# A nanobody against replicator initiation protein

The target was a replicator initiation protein, or possibly a single domain of it.

Target sequence: MTVIFKEIEAFNKGHRDSIFILKSSLNKIKRGHSMLEVGTLGVLVVDSPQKTHEYIDMVNKHGEDYALGIILGYPPECVLSFTRATLSERKHFGNLSAGSFSFMCPEELKDYAVNYMKDRYGLESQFII

The binding site spanned several of the target's strands, neighboring helices and loops, and both ends of its chain. The binder was a nanobody (VHH), which met this surface with its three CDR loops and part of its framework.

Starting nanobody: QVQLVETGGGLVQPGGSLRLSCTASGFTFSDSTMNWVRQAPGKGLEWLSSINSSGSSTLYADSVKGRFTISRDNAKNTLYLQMNSLQPDDTAVYFCAKESRDYIHPIIEYWGQGTQVTVSS

This is the structural model for those sequences.
Amino acid sequence: MTVIFKEIEAFNKGHRDSIFILKSSLNKIKRGHSMLEVGTLGVLVVDSPQKTHEYIDMVNKHGEDYALGIILGYPPECVLSFTRATLSERKHFGNLSAGSFSFMCPEELKDYAVNYMKDRYGLESQFII
Amino acid sequence: QVQLVETGGGLVQPGGSLRLSCTASGFTFSDSTMNWVRQAPGKGLEWLSSINSSGSSTLYADSVKGRFTISRDNAKNTLYLQMNSLQPDDTAVYFCAKESRDYIHPIIEYWGQGTQVTVSS
Repeated sequence: MTVIFKEIEAFNKGHRDSIFILKSSLNKIKRGHSMLEVGTLGVLVVDSPQKTHEYIDMVNKHGEDYALGIILGYPPECVLSFTRATLSERKHFGNLSAGSFSFMCPEELKDYAVNYMKDRYGLESQFII
Repeated sequence: QVQLVETGGGLVQPGGSLRLSCTASGFTFSDSTMNWVRQAPGKGLEWLSSINSSGSSTLYADSVKGRFTISRDNAKNTLYLQMNSLQPDDTAVYFCAKESRDYIHPIIEYWGQGTQVTVSS
């Protein structure tokens, strides 16, 4: 939804260290950064080259789905659940939004994810299935 | 061969209303989260609204909340945007957009051609 635009603002202000945006939005980044293409649609934008190396290492060990979720700072159990889910199962995942964060989350992990975002980031969440 | 076709744009006076439609083909519409976005002249893309696959949950940008209503008819593979209280700042090309579920982060993977909305006295 609006996550791309909120993410860019948060990154430019230093509130986020890593964001995932469309390639066409790169010209809106106003802060020093490194970037890496992810799939055909998106770009991972990070605040240091060291984070691109961490991402690549995670891709090599655990796959791109895992690496993207972890580097973006999403709740680990939601990342694992997404990584393990088939495409058919993923279509039943909800979306959790908190501040500039947005990610897919299965309904059974909703309370875990809401608490994680509050504890880790001090953010209140909306969940939509 | 995903296709999204927006219609219903046009010229309208300030305070007026329009209803946009988007006909979808080439994918299972009833399984997809759908979005409306717009692009004003010389500006970047602005997300407006999202609706989940069943139509039971909706979200709106603050700029359009209370004025715009997203809805869908899964039997007709059609997405709608009812726009009320239109102002000159709403002048833009409006796009229907399909969200990807391939990434844990939602991202828009397909767009329609857009339909022009012009709000002018």

Residues are numbered sequentially along each chain, not by an antibody scheme. Every structure and outcome here reflects a computed view of the interface, not a laboratory measurement. Each mutant was made from, and compared with, the best design so far, called the reference.

## CDR1, CDR2 and the target's strands

With T33F, predicted affinity for the target rose sharply. In CDR1, T33 had made no steady contact, whereas the phenylalanine lay against target N95, I128 and I129. The larger ring probably helped by covering partly nonpolar surface beyond threonine's reach. Binder R101 also gained a hydrogen bond to target N95, while hydrogen bonds to the backbones of target R90 and F20 and a contact with target S102 were lost. This mutant became the reference.

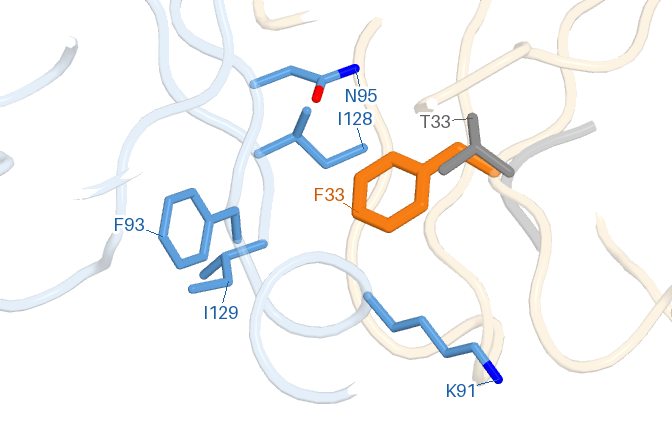
T33F with target K91, F93, N95, I128 and I129, showing the old side chain in gray, the new one in orange and the target's residues in blue. Dashes in these pictures mark polar contacts in a single prediction; the description keeps to bonds found in a majority of the models.

In this binder, S56R together with Y103F greatly reduced predicted binding. S56 in CDR2 had only grazed target I129. Y103 in CDR3 had rested against target F20, V38 and L68 and hydrogen-bonded to the V38 backbone. The mutant could not be placed reliably on the target, and this comparison could not separate the two changes. Neither was kept.

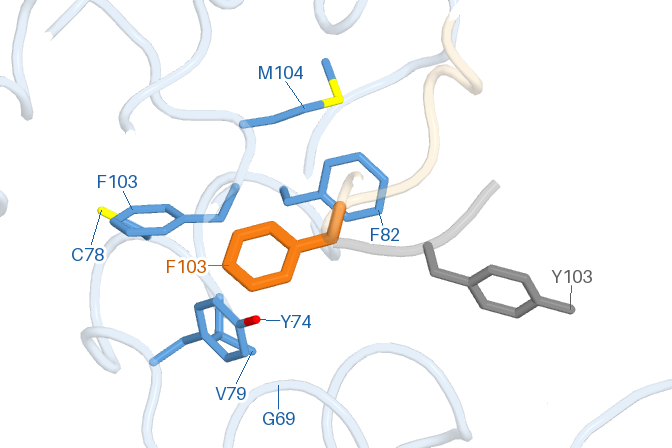
The binder's Y103F change, with target Y74, V79, F82, F103 and M104.

## CDR3 and its polar partners

I'd call R101N a loss for predicted binding, and it was dropped. The arginine had hydrogen-bonded to target N95 and the backbone of target F93, while lying against target M104. Asparagine merely brushed target F82, R90 and M104, and was probably too short to make the same bonds. Binder P106 regained its contact with target S102, evidently without making up the difference.

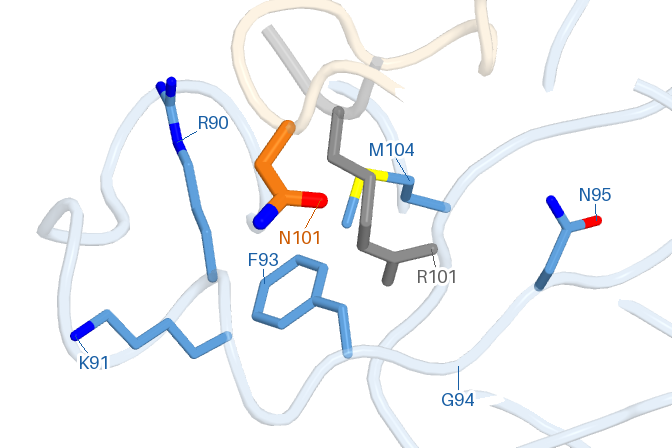
R101N, with target R90, F93, N95 and M104.

When H105K and E109D were made together, predicted affinity increased. Like the histidine, K105 sat against target E7, F20 and Y74, but it formed a salt bridge with E7 where there had been a hydrogen bond, and it also bonded to the F20 backbone. The shorter D109 kept little of the glutamate's contact with target L41. The new charge pair was the likelier source of the gain, although neither change was tested alone. Both entered the reference.

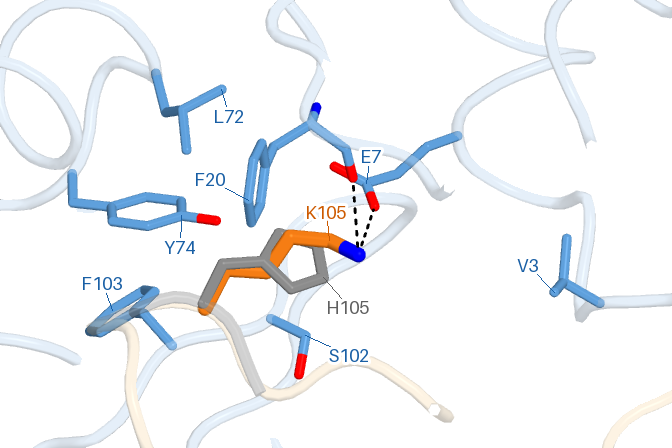
H105K, with target E7, F20, L72 and Y74.

In the new reference, K105D severely weakened modelled binding and was discarded. Lysine's salt bridge and backbone hydrogen bond gave way to a complex with no dependable arrangement. A short, negative side chain would be expected to repel target E7, which fitted a position that had accommodated histidine and lysine.

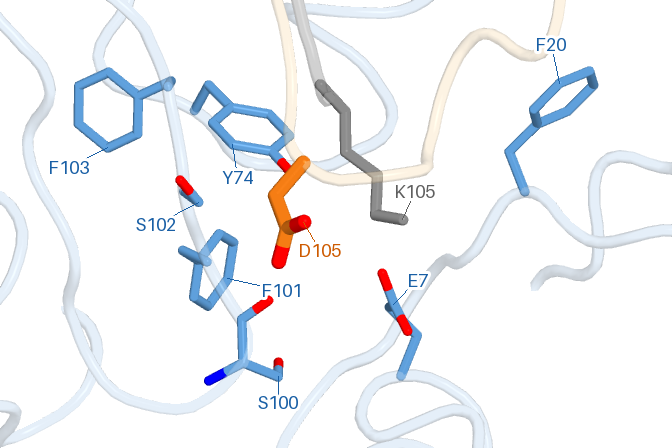
K105D, with target E7, F20 and Y74.

## CDR2, CDR3 and the surface around the target's C-terminus

I'd count S57L as a large loss for predicted binding. The serine in CDR2 had lightly touched target I128 and I129, and with leucine no convincing complex emerged. So light a contact did not explain the size of the effect, though there may have been little room for a branched side chain. Serine stayed.

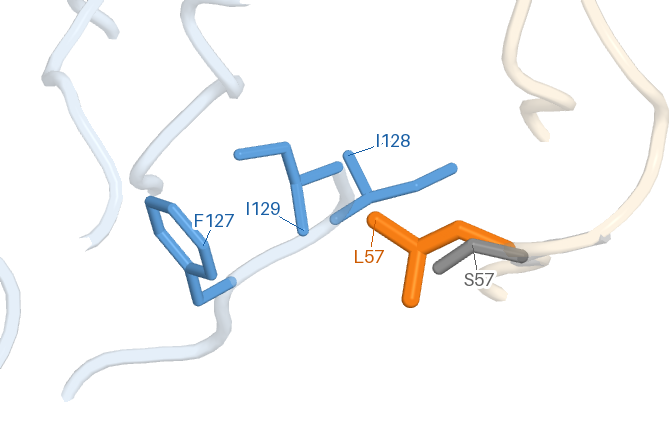
S57L overlaid on the earlier design's pose, with target F127, I128 and I129.

With T58M, expected affinity stayed about where it was. Threonine and methionine both just skimmed target I128, suggesting that this side chain contributed little to the interface. The reference was unchanged.

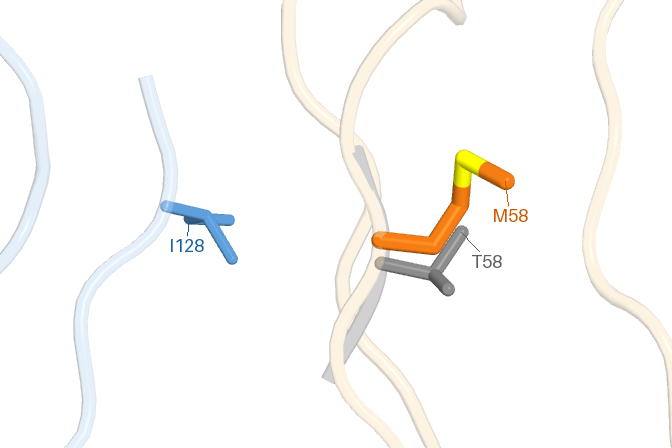
T58M, with target I128.

In this nanobody, S57Y cut predicted binding drastically and was set aside. As with leucine, replacing the serine beside target I128 and I129 left the binder without a reliable placement. Aliphatic and aromatic replacements had now fared alike, pointing to a need for small size, or perhaps to a role for serine in shaping the loop.

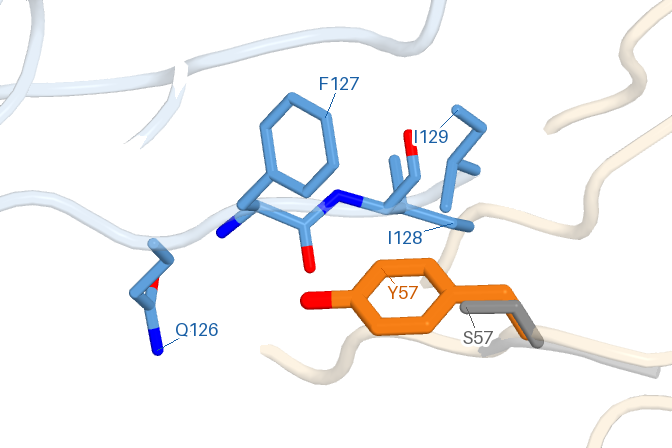
S57Y overlaid on the earlier design's pose, with target Q126, F127, I128 and I129.

I'd call R101K, in CDR3, a setback for modelled binding. Lysine preserved the positive charge and the contact with target M104, but lost the hydrogen bonds to target F93 and N95. New contacts from binder F33 to target G94 and I129, and from binder Y103 to target G39, did not compensate. Taken with R101N, this suggested that the site favored arginine's combination of reach and multiple hydrogen-bond donors. Arginine was retained.

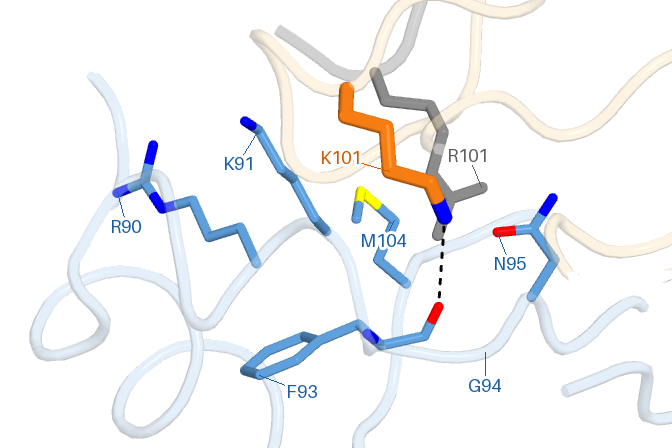
R101K, with target F93, G94, N95 and M104.

After N52W, predicted affinity fell steeply, and the change was not kept. N52 in CDR2 had nestled against target I128 and I129 and hydrogen-bonded to the I129 backbone. The mutant had no trustworthy bound structure. Tryptophan probably crowded the end of the target's chain and could not reproduce the small amide's bond.

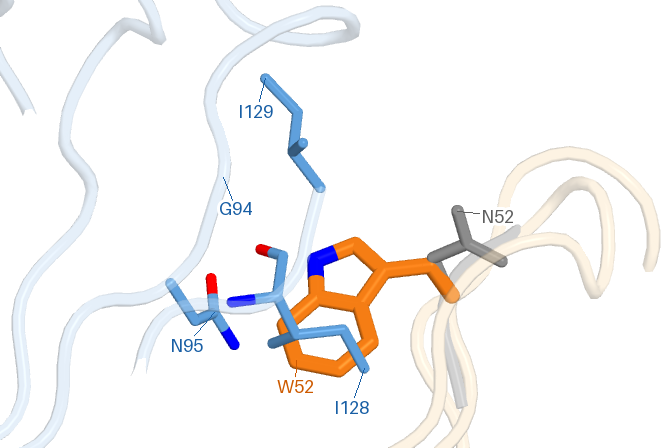
N52W overlaid on the earlier design's pose, with target G94, N95, I128 and I129.

In this binder, E99H reduced predicted binding, so glutamate stayed. E99 in CDR3 had hydrogen-bonded to target N95, while histidine found no lasting partner. Binder F33 picked up a contact with target I129, and binder R101 a bond to the backbone of target R90, but losing the carboxylate as an acceptor apparently mattered more.

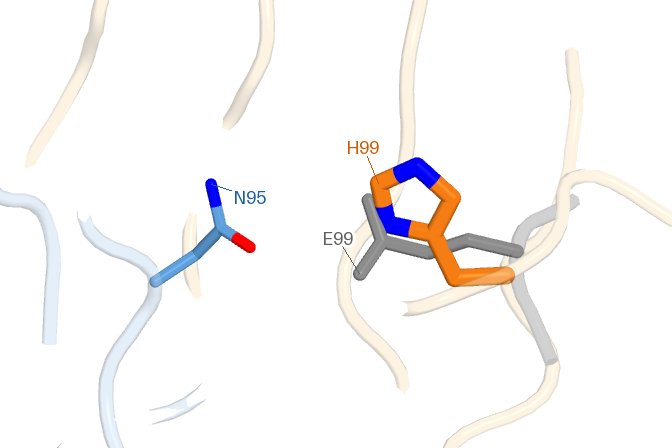
E99H, with target N95.

I'd rate I51T combined with E99G a heavy loss for predicted binding, and both were dropped. I51 in CDR2 had scarcely reached target I128, and E99 had held its bond to target N95. No well-defined complex was predicted for the mutant. Glycine removed the bonding side chain and may have loosened CDR3, while threonine may have disturbed the nanobody's own packing, but their effects could not be separated.

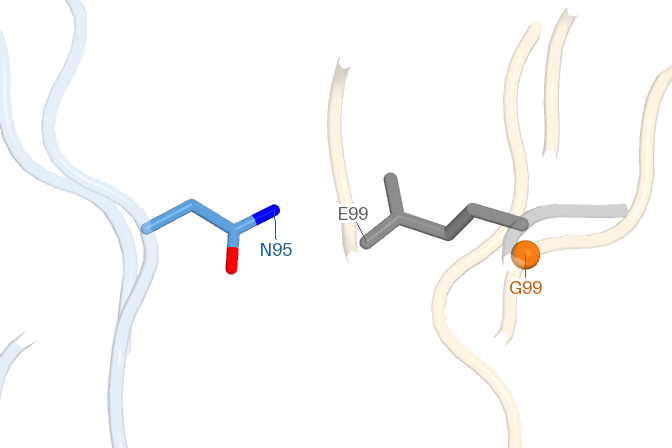
E99G overlaid on the earlier design's pose, with target N95.

## The loops along the target's hydrophobic surfaces

With Y103F alone, predicted affinity dropped sharply. The binder's tyrosine had lain against target F20, V38 and L68, and without its hydroxyl the nanobody could not be positioned with confidence. A hydrogen bond to the V38 backbone had appeared in an earlier reference but not in this one, so a polar role for the hydroxyl was plausible rather than established. This change could also have accounted for the outcome of its earlier pairing with S56R. Tyrosine was kept.

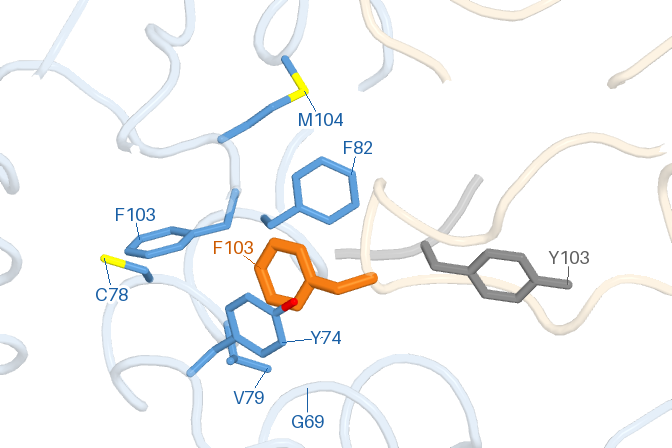
The binder's Y103F change, with target G69, Y74, C78, V79 and F82.

In this nanobody, S100N boosted predicted binding. The CDR3 serine had lacked a steady partner, whereas asparagine reached target L41, probably thanks to its extra length. Elsewhere, the backbone of framework L45 gained a hydrogen bond to target T2, and binder P106 met target N95, so a small shift in the whole fit may have contributed. This mutant became the reference.

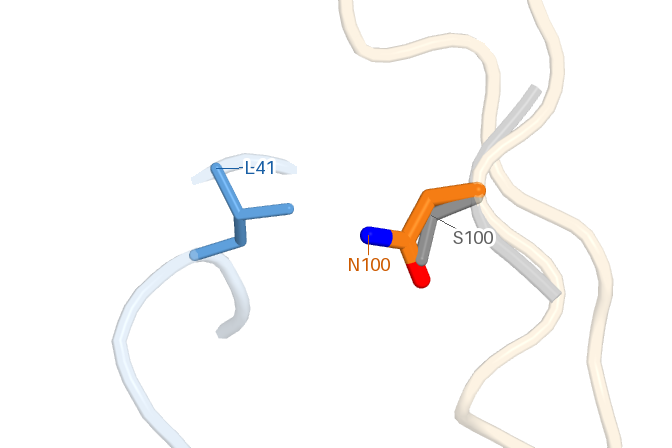
The binder's S100N change, with target L41.

I'd call I51L roughly neutral for predicted binding. Both isomers made only glancing contact from CDR2 to target I128, as might be expected of a swap that preserved size and hydrophobicity. The reference kept isoleucine.

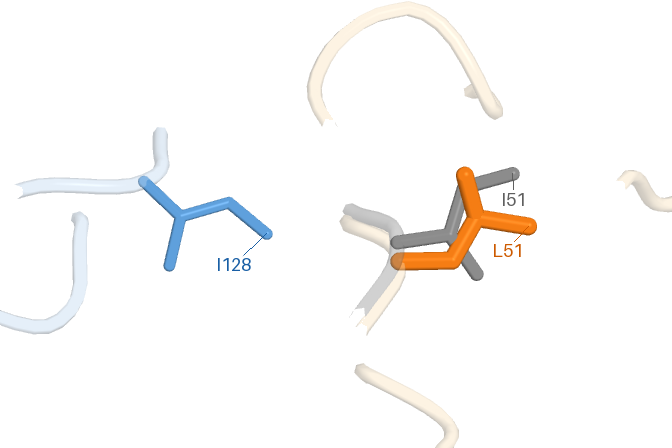
I51L, with target I128.

With P106L, computed affinity decreased, and proline was retained. The CDR3 proline had sat against target N95, F103 and M104. Leucine kept those partners and added target S102, including a hydrogen bond between backbones. However, binder L45 lost its bond to target T2, and binder Y103 its packing against target V38. Proline's rigid ring may have held the loop in a shape that suited the wider interface.

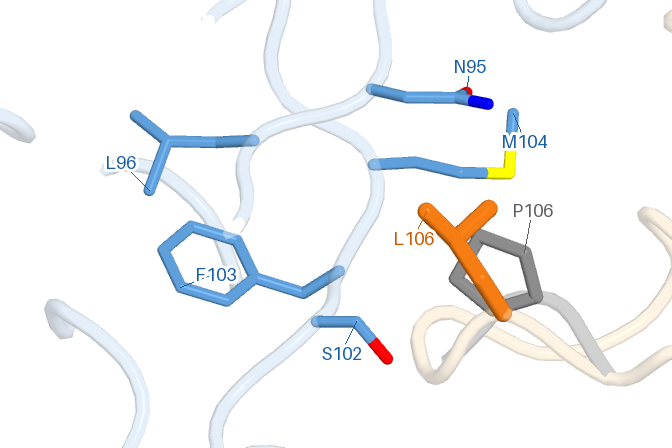
P106L, with target N95, S102, F103 and M104.

## The whole interface

The best design carried T33F, S100N, H105K and E109D. It was predicted to bind far better than the starting nanobody, and its interface was modelled with confidence.

Final nanobody: QVQLVETGGGLVQPGGSLRLSCTASGFTFSDSFMNWVRQAPGKGLEWLSSINSSGSSTLYADSVKGRFTISRDNAKNTLYLQMNSLQPDDTAVYFCAKENRDYIKPIIDYWGQGTQVTVSS

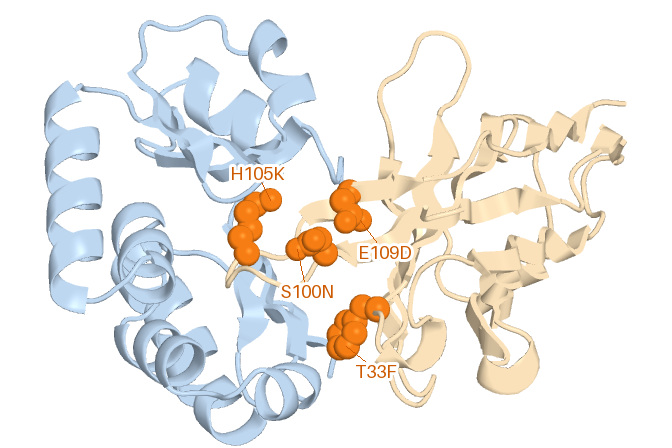
The final complex, with the target in pale blue, the binder in pale orange and the side chains that differ from the start as orange spheres.

The predictions favored a CDR3 that combined specific polar bonds with hydrophobic packing. This meant glutamate at 99 and arginine at 101 for target N95, with the arginine also reaching the target's F93 backbone, and asparagine at 100 against target L41. It also meant tyrosine at 103, proline at 106 and probably lysine at 105, opposite target E7. Binder I104, never varied, lay against target Y74, V79 and F82 and paired its backbone with that of target M104.

Near the target's C-terminus, the predictions favored an aromatic ring at binder position 33 and small polar residues at 52 and 57, while 51 and 58 each tolerated the one replacement tried alone. The salt bridge from binder D31 to target K91 and the nonpolar contacts of binder L45, W47, L59, I107 and W111 completed the interface, though their importance went untested.

The changes to avoid, by these predictions, were bulk at binder positions 52 and 57, negative charge at 105, removal of the hydroxyl at 103, and loss of the hydrogen bonds at 99 and 101. Even added local contact, as with leucine at 106, was disfavored when contacts elsewhere gave way.